Nanobody substitutions at an acidic, aromatic site on a DUF7673 protein

A binder at this site had to cover greasy aromatic rings while accommodating charged groups that are costly to strip of water. The target, a DUF7673 domain-containing protein from Pseudomonadota, presented a mostly helical surface where tryptophans and a tyrosine lay among aspartates, glutamates and an arginine.

The target sequence, possibly one domain of the protein: MIPGTSATTPPQRRPVILHVSFDEAGAAIGRLLAIAMPPTRAAETGASWKVADFLLAWWNGDECGHFPIIHLCNVDAVIAEDMLTIMAYLAQESTTYADAWGYRDAMGDLWVRYRGDPAEAV

The starting nanobody (VHH), of 123 residues: EVQLVESGGGVVQPGRSLRLSCAASGFILSRFSMHWVRQAPGKGLEWIGNIKTSGSTNYNPSLKSLVTISRDDSTNTLYLQMNSLRAEDTAIYYCAREKFPTGNPDSITFDSWGKGTLVTVSS

Structure prediction before any mutation:
Amino acid sequence: MIPGTSATTPPQRRPVILHVSFDEAGAAIGRLLAIAMPPTRAAETGASWKVADFLLAWWNGDECGHFPIIHLCNVDAVIAEDMLTIMAYLAQESTTYADAWGYRDAMGDLWVRYRGDPAEAV
Amino acid sequence: EVQLVESGGGVVQPGRSLRLSCAASGFILSRFSMHWVRQAPGKGLEWIGNIKTSGSTNYNPSLKSLVTISRDDSTNTLYLQMNSLRAEDTAIYYCAREKFPTGNPDSITFDSWGKGTLVTVSS
């Protein structure tokens, strides 16, 4: 065999059973919430908006908007890793919401910040 | 301030139809999921159904064939149409606003209620 002439064999697929614990998923959610909800609106970044879109699309995509998957390319790698951690947990479980980790009120606050409080006067 | 005012209740004969209104002020009705709930004398609250911001409706399975929820965005008014009324439909009918749009049905919270309108089905 001639060195450097390897391998017409396609790379093996990495079949991965993604075991993400409840606590690992909860920590990822908490980190993403911190990015989306900095202490002031002035501290929000483009990543803050993309993270908010991600979390709200999971919480209620019908009512709270969508997350374009291409945005995974447009956030820092550590943010994308947390998004993937949550998705891996969800892929292993039946229907689960951020509420299960006690984040229901935090998700409500996120909705108010990024979607506007619809209670504005008509 | 957020206000919800139900109207259209009264005494009706069995078998008849009735449309209730819920006039909303202080918010844009179509930006919230809105619910109808009733309470018969001496009983607990019974959920009738909702209308989501998309306009999609969901109903209590036991009432599904008898009720229709709609809204008119130009008048900021929610409606409940009830058909084939029976004595057991006697109740105070409330409209309620869902606080924020959780996708988890077990976490729904109402932050505003109307005062209710009484429907009495009697012959």

All structures and outcomes were inferred from computational predictions, and none was measured. Numbering ran sequentially along each chain, without an antibody scheme. Each round altered the working design, meaning the best nanobody so far, and the starting one had no reliably predicted position on the target.

When p.Lys52His was introduced into CDR2 in round 1, predicted binding was weakened. A flexible cation became a shorter, mostly neutral ring, but neither version had a dependable pose to explain the loss.

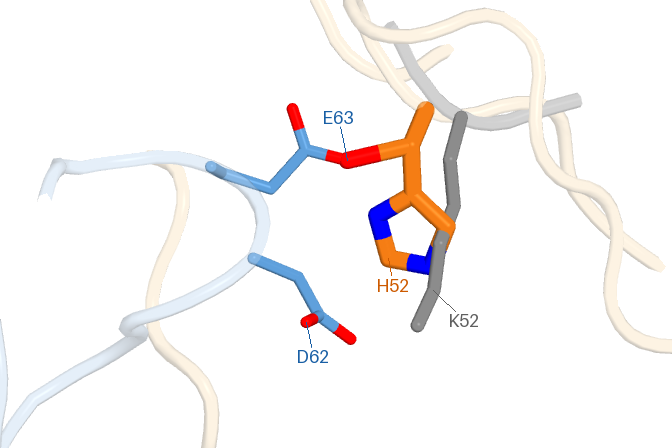
The p.Lys52His site, with the old side chain gray, the new one orange, and target Asp62 and Glu63 blue. Dashes in these pictures mark polar contacts in a single prediction; only those that persist from model to model count as bonds in the text.

With p.Ser33His in round 2, expected affinity decreased. The substitution enlarged a small CDR1 side chain, though the pose remained too uncertain to blame crowding.

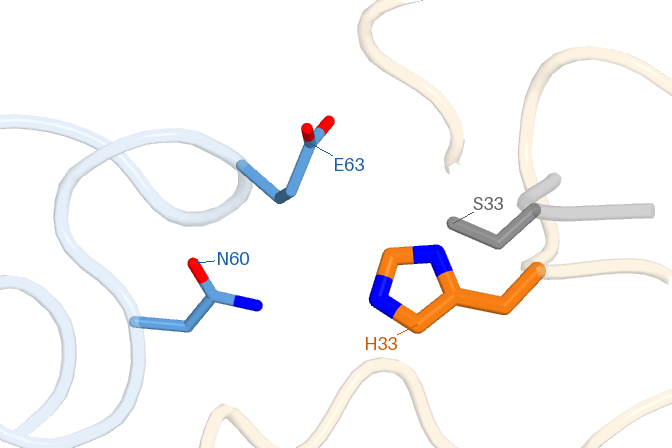
The p.Ser33His site with target Asn60 and Glu63.

In round 3, the variant carrying p.Asn104Asp and p.Pro105Asp saw its modelled engagement fade. Extra CDR3 carboxylates may have suited an acidic surface poorly, but no trustworthy contacts supported that inference.

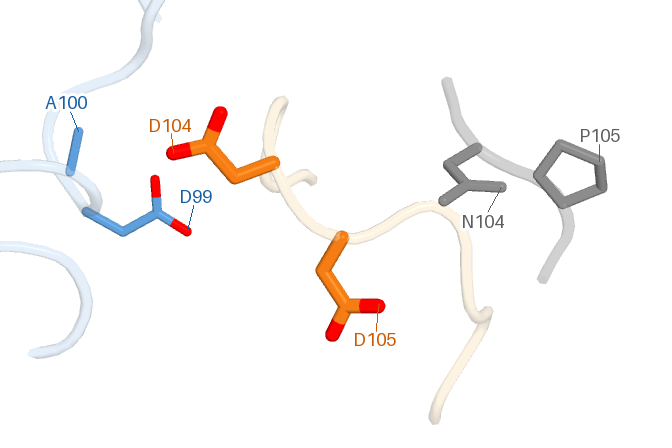
The p.Asn104Asp and p.Pro105Asp sites with target Asp99 and Ala100, the old binder laid onto the new pose.

Round 4, p.Phe32Tyr with p.Asn104Gly, was a predicted loss for binding. CDR1 gained a hydroxyl and CDR3 lost an amide, and their effects could not be separated.

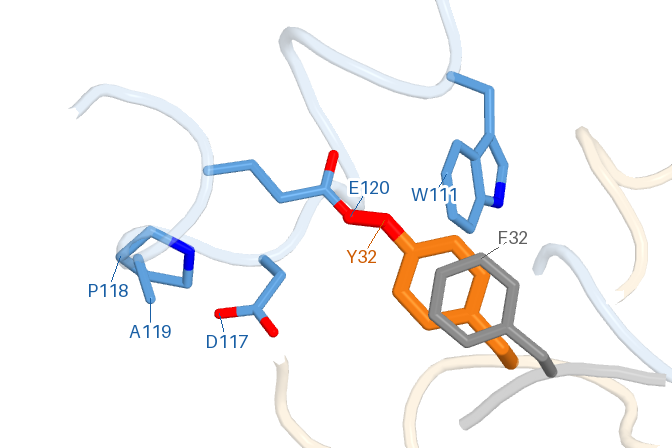
The p.Phe32Tyr site with target Trp111, Asp117 and Glu120.

The p.Gly103Trp variant of round 5 was computed to engage the target less strongly than the working design did. A large indole in CDR3 offered more surface to bury, yet no convincing pose emerged.

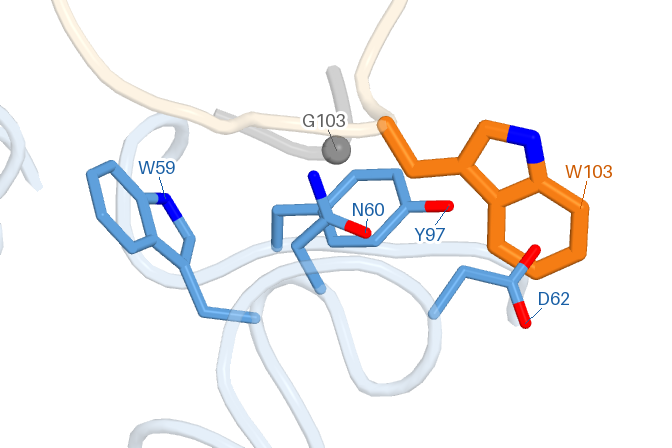
The p.Gly103Trp site with target Trp59, Asn60, Asp62 and Tyr97.

In round 6, p.Pro101Trp with p.Ser107Gln produced looser predicted binding. Both enlarged CDR3 side chains, and the first also removed a backbone constraint, but the cause of the loss was unresolved.

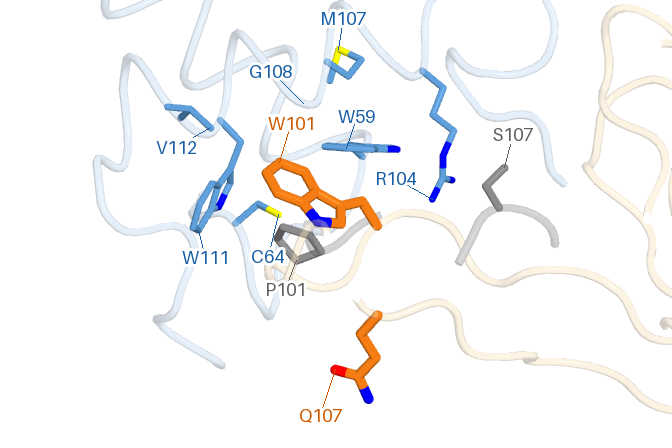
The p.Pro101Trp and p.Ser107Gln sites with target residues including Trp59, Arg104 and Trp111.

When p.Pro105Asn was introduced in round 7, modelled binding was weakened. As in round 3, CDR3 lost this proline, now without gaining charge, so its rigidity may have been useful.

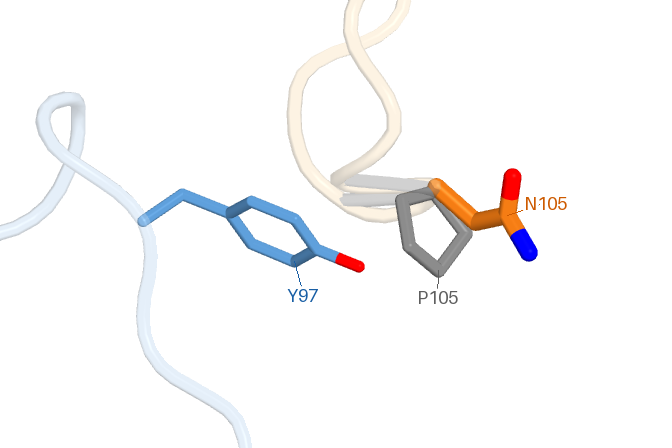
The p.Pro105Asn site with target Tyr97.

With p.Arg31Trp in round 8, predicted affinity fell. CDR1 exchanged a positive charge for an aromatic ring, with no reliable contacts to interpret.

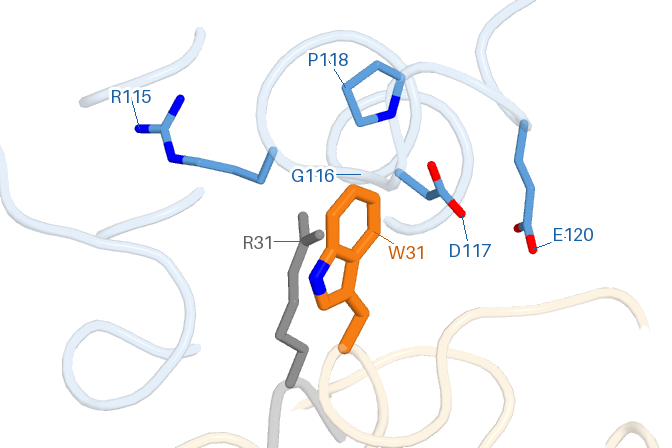
The p.Arg31Trp site with target residues including Gly116, Asp117 and Glu120.

In round 9, the variant carrying p.Gly26Tyr and p.Gly103Phe showed diminished engagement in the prediction. Aromatic residues replaced flexible glycines in CDR1 and CDR3, and the nanobody's placement stayed uncertain.

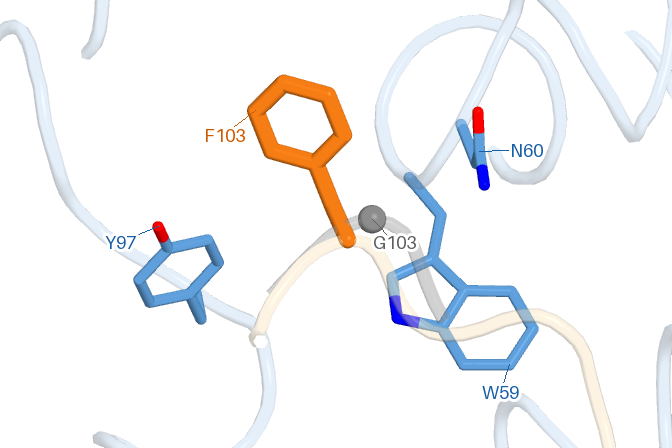
The p.Gly103Phe site with target Trp59, Asn60 and Tyr97.

Round 10, p.Gly103Ile, was a loss for computed binding. A branched aliphatic side chain in CDR3 did not settle the pose either, and the starting sequence remained the working design.

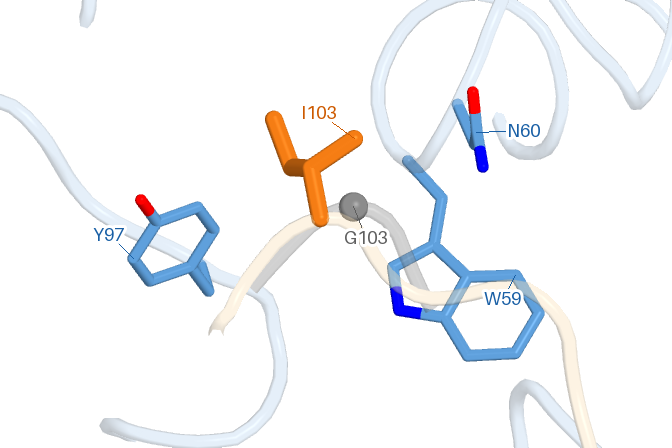
The p.Gly103Ile site with target Trp59, Asn60 and Tyr97.

The p.Gly103Pro variant of round 11 was predicted to engage the target far more strongly than the working design did, and it was carried forward. A credible pose appeared, with binder Pro103 resting against target Trp59, Asn60 and Tyr97. Since variants with tryptophan, phenylalanine or isoleucine here had all fared worse, hydrophobicity alone was an unlikely explanation. Proline probably restricted CDR3 to a suitable shape while offering a compact ring to the target's aromatics.

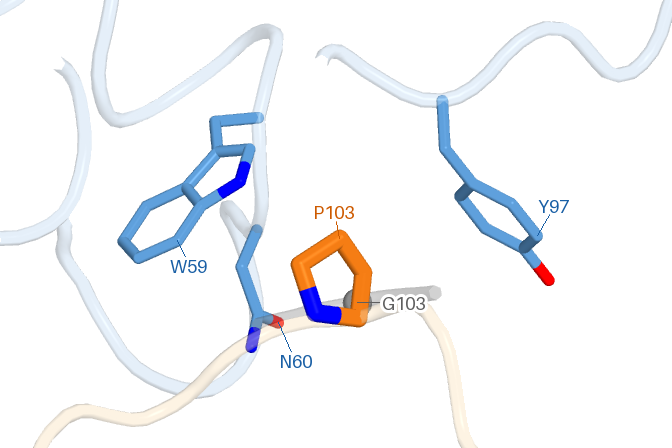
The p.Gly103Pro site with target Trp59, Asn60 and Tyr97.

In round 12, p.Ile28Val with p.Ile108Pro produced much looser predicted binding, and both were dropped. Binder Ile28 in CDR1 had made a backbone hydrogen bond to target Asp117, and binder Ile108 in CDR3 had only grazed target Arg104. The variant could no longer be placed reliably. Proline may have distorted CDR3, though the valine could not be cleared of blame.

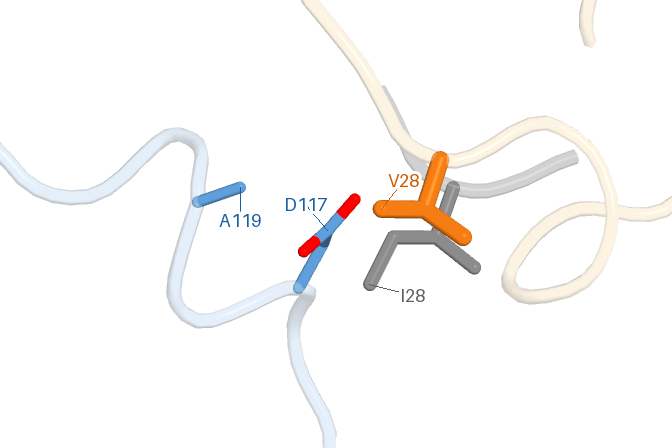
The p.Ile28Val site with target Asp117 and Ala119.

When p.Ile28Thr and p.Phe32Arg were introduced into CDR1 in round 13, predicted binding improved, and both were kept. Binder Thr28 preserved the backbone bond to target Asp117 and added a hydrogen bond from its hydroxyl. Binder Arg32 lay against target Trp111, as the phenylalanine had, and also formed a salt bridge with target Glu120. Giving these carboxylates partners apparently outweighed a lost hydrogen bond between binder Ser54 and target Glu63, although neither substitution was tested alone.

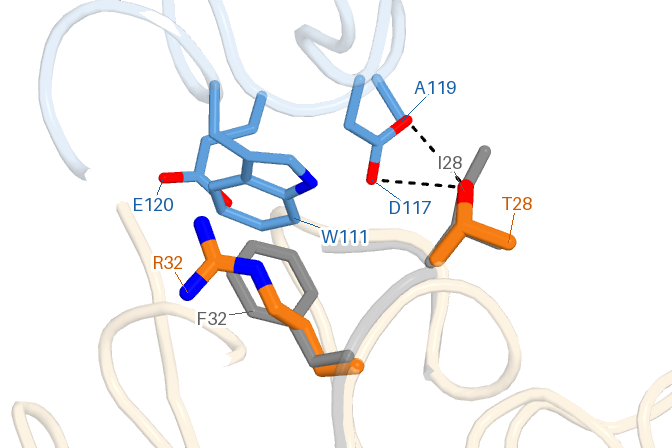
The p.Phe32Arg and p.Ile28Thr sites with target Trp111, Asp117, Ala119 and Glu120.

With p.Ser107Glu and p.Ile108Pro in round 14, expected affinity decreased sharply, and the working design stood. In CDR3, binder Ser107 had hydrogen-bonded to target Asp99 and Arg104 and nestled against the arginine, whereas glutamate retained only the backbone bond to that arginine. Binder position 108 brushed target Arg104 before and after. Nearby, binder Thr102 gained contacts with target Trp59 and Asn60, while binder Pro101, Pro103 and Asn104 lost packing against target Trp59, Asn60 and Tyr97, respectively. The pair seemed to have shifted the loop.

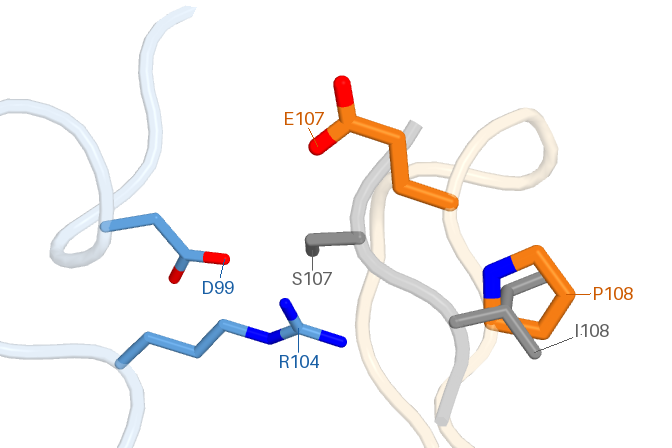
The p.Ser107Glu and p.Ile108Pro sites with target Asp99 and Arg104.

In round 15, the variant carrying p.Arg31Ser and p.Thr53Ile saw its modelled engagement intensify, and it became the working design. In CDR1, serine traded arginine's hydrogen bond to the backbone of target Gly116 for one to target Asp117, against which it still packed. In CDR2, isoleucine gave up threonine's side-chain bond to target Glu63 but bonded to it through the backbone, and binder Ser54 gained backbone and side-chain bonds to the same glutamate. Either loop, or both, could have supplied the benefit.

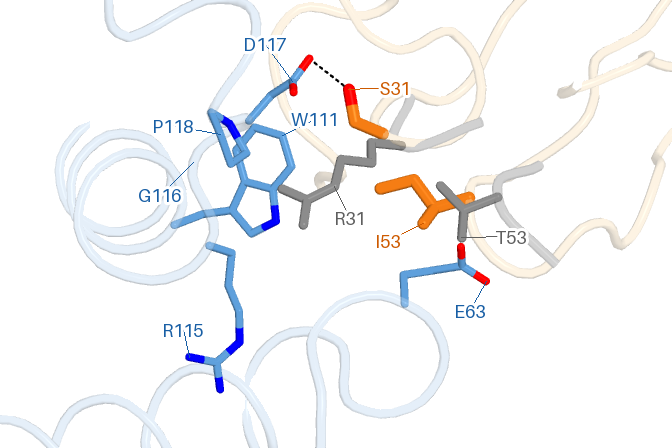
The p.Arg31Ser and p.Thr53Ile sites with target residues including Glu63, Gly116 and Asp117.

Round 16, p.Ile53Thr with p.Ser107Asp, was a large predicted loss for binding and was not kept. Binder Thr53 regained its side-chain bond to target Glu63, but binder Ser54 lost its bonds there, and binder Pro101 gave up packing against target Trp59 while gaining it against Glu63. Binder Asp107 formed a salt bridge with target Arg104, yet sacrificed serine's side-chain hydrogen bonds and put negative charge beside target Asp99. Repulsion was a plausible cause, as was the rearrangement at CDR2.

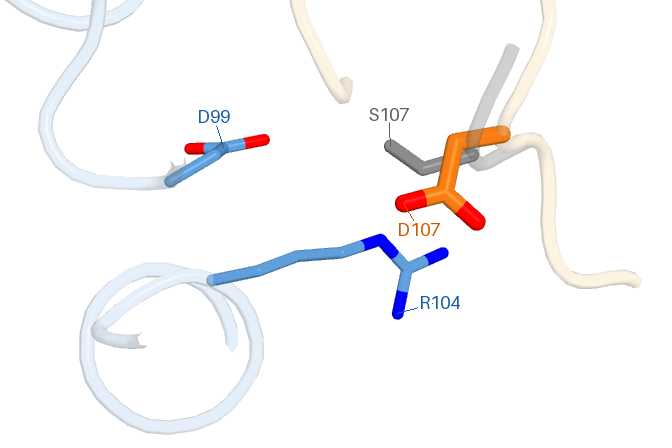
The p.Ser107Asp site with target Asp99 and Arg104.

The round 17 variant, p.Ser54Asp with p.Asn104Gly, was computed to engage the target far less strongly than the working design did, and was discarded. Binder Ser54 had bonded to target Glu63, while binder Asn104 had lain against target Tyr97 and Asp99 and hydrogen-bonded to the latter. No dependable pose survived. Aspartate might have repelled the glutamate, and glycine might have cost CDR3 both contacts and stiffness.

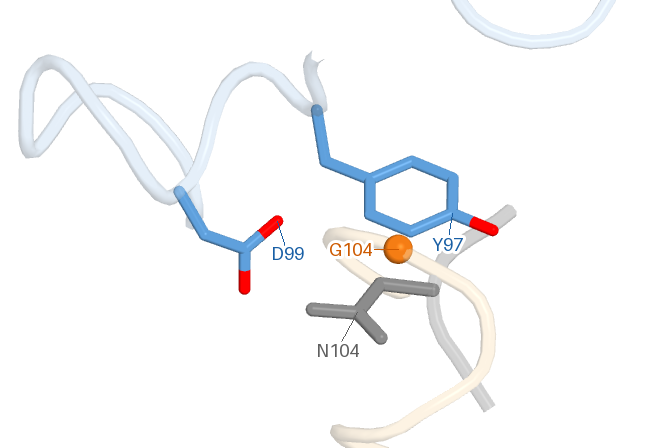
The p.Asn104Gly site with target Tyr97 and Asp99, the variant laid onto the earlier design's pose.

In round 18, p.Ser107Glu alone produced much looser predicted binding than the working design. The glutamate kept the backbone bond and packing with target Arg104 and added a salt bridge, but the hydroxyl's bonds to target Asp99 and Arg104 disappeared. This suggested that a small neutral group, able to both donate and accept hydrogen bonds, served these opposite charges better than a carboxylate attracted to only one.

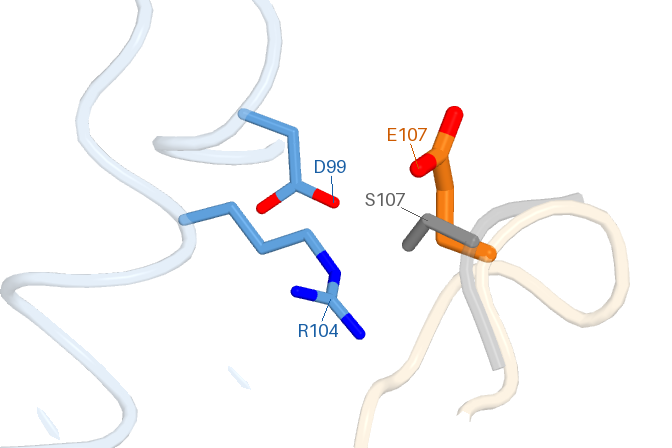
The p.Ser107Glu site with target Asp99 and Arg104.

The best design overall came from round 15 and carried p.Ile28Thr, p.Arg31Ser, p.Phe32Arg, p.Thr53Ile and p.Gly103Pro. It had a confidently modelled interface and far better predicted binding than the start.

Its sequence: EVQLVESGGGVVQPGRSLRLSCAASGFTLSSRSMHWVRQAPGKGLEWIGNIKISGSTNYNPSLKSLVTISRDDSTNTLYLQMNSLRAEDTAIYYCAREKFPTPNPDSITFDSWGKGTLVTVSS

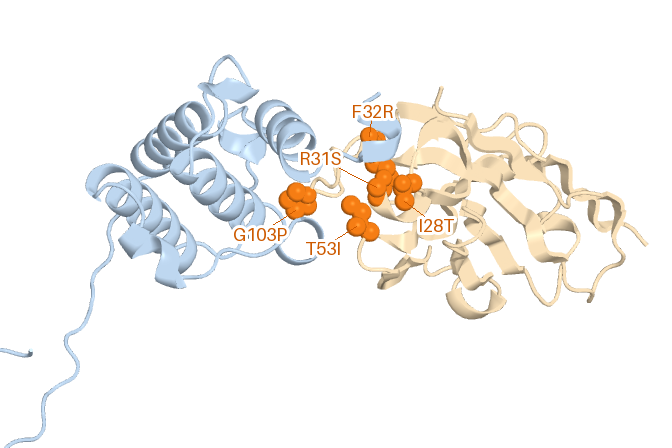
The final complex, with the target pale blue, the binder pale orange and side chains differing from the start as orange spheres.

The predictions favored a CDR3 that laid rings against the target's aromatics. Binder Phe100 and Pro101 covered target Trp59 and Trp111, and a compact, rigid Pro103 met target Trp59, Asn60 and Tyr97. Further along, neutral polar side chains suited the mixed charges, with binder Asn104 bonding to target Asp99, binder Thr109 to target Arg104, and binder Ser107 to both.

Around that core, the favored design gave the target's acids partners: hydroxyls at binder positions 28 and 31 for target Asp117, arginines at binder positions 32 and 97 for target Glu120, and the backbone of binder Ile53 together with Ser54 for target Glu63. The predictions disfavored bulky side chains at binder position 103, carboxylates at 107 and replacement of Pro105. Proline at binder position 108, aspartate at 54 and glycine at 104 also appeared only in poorer variants, though always alongside another substitution.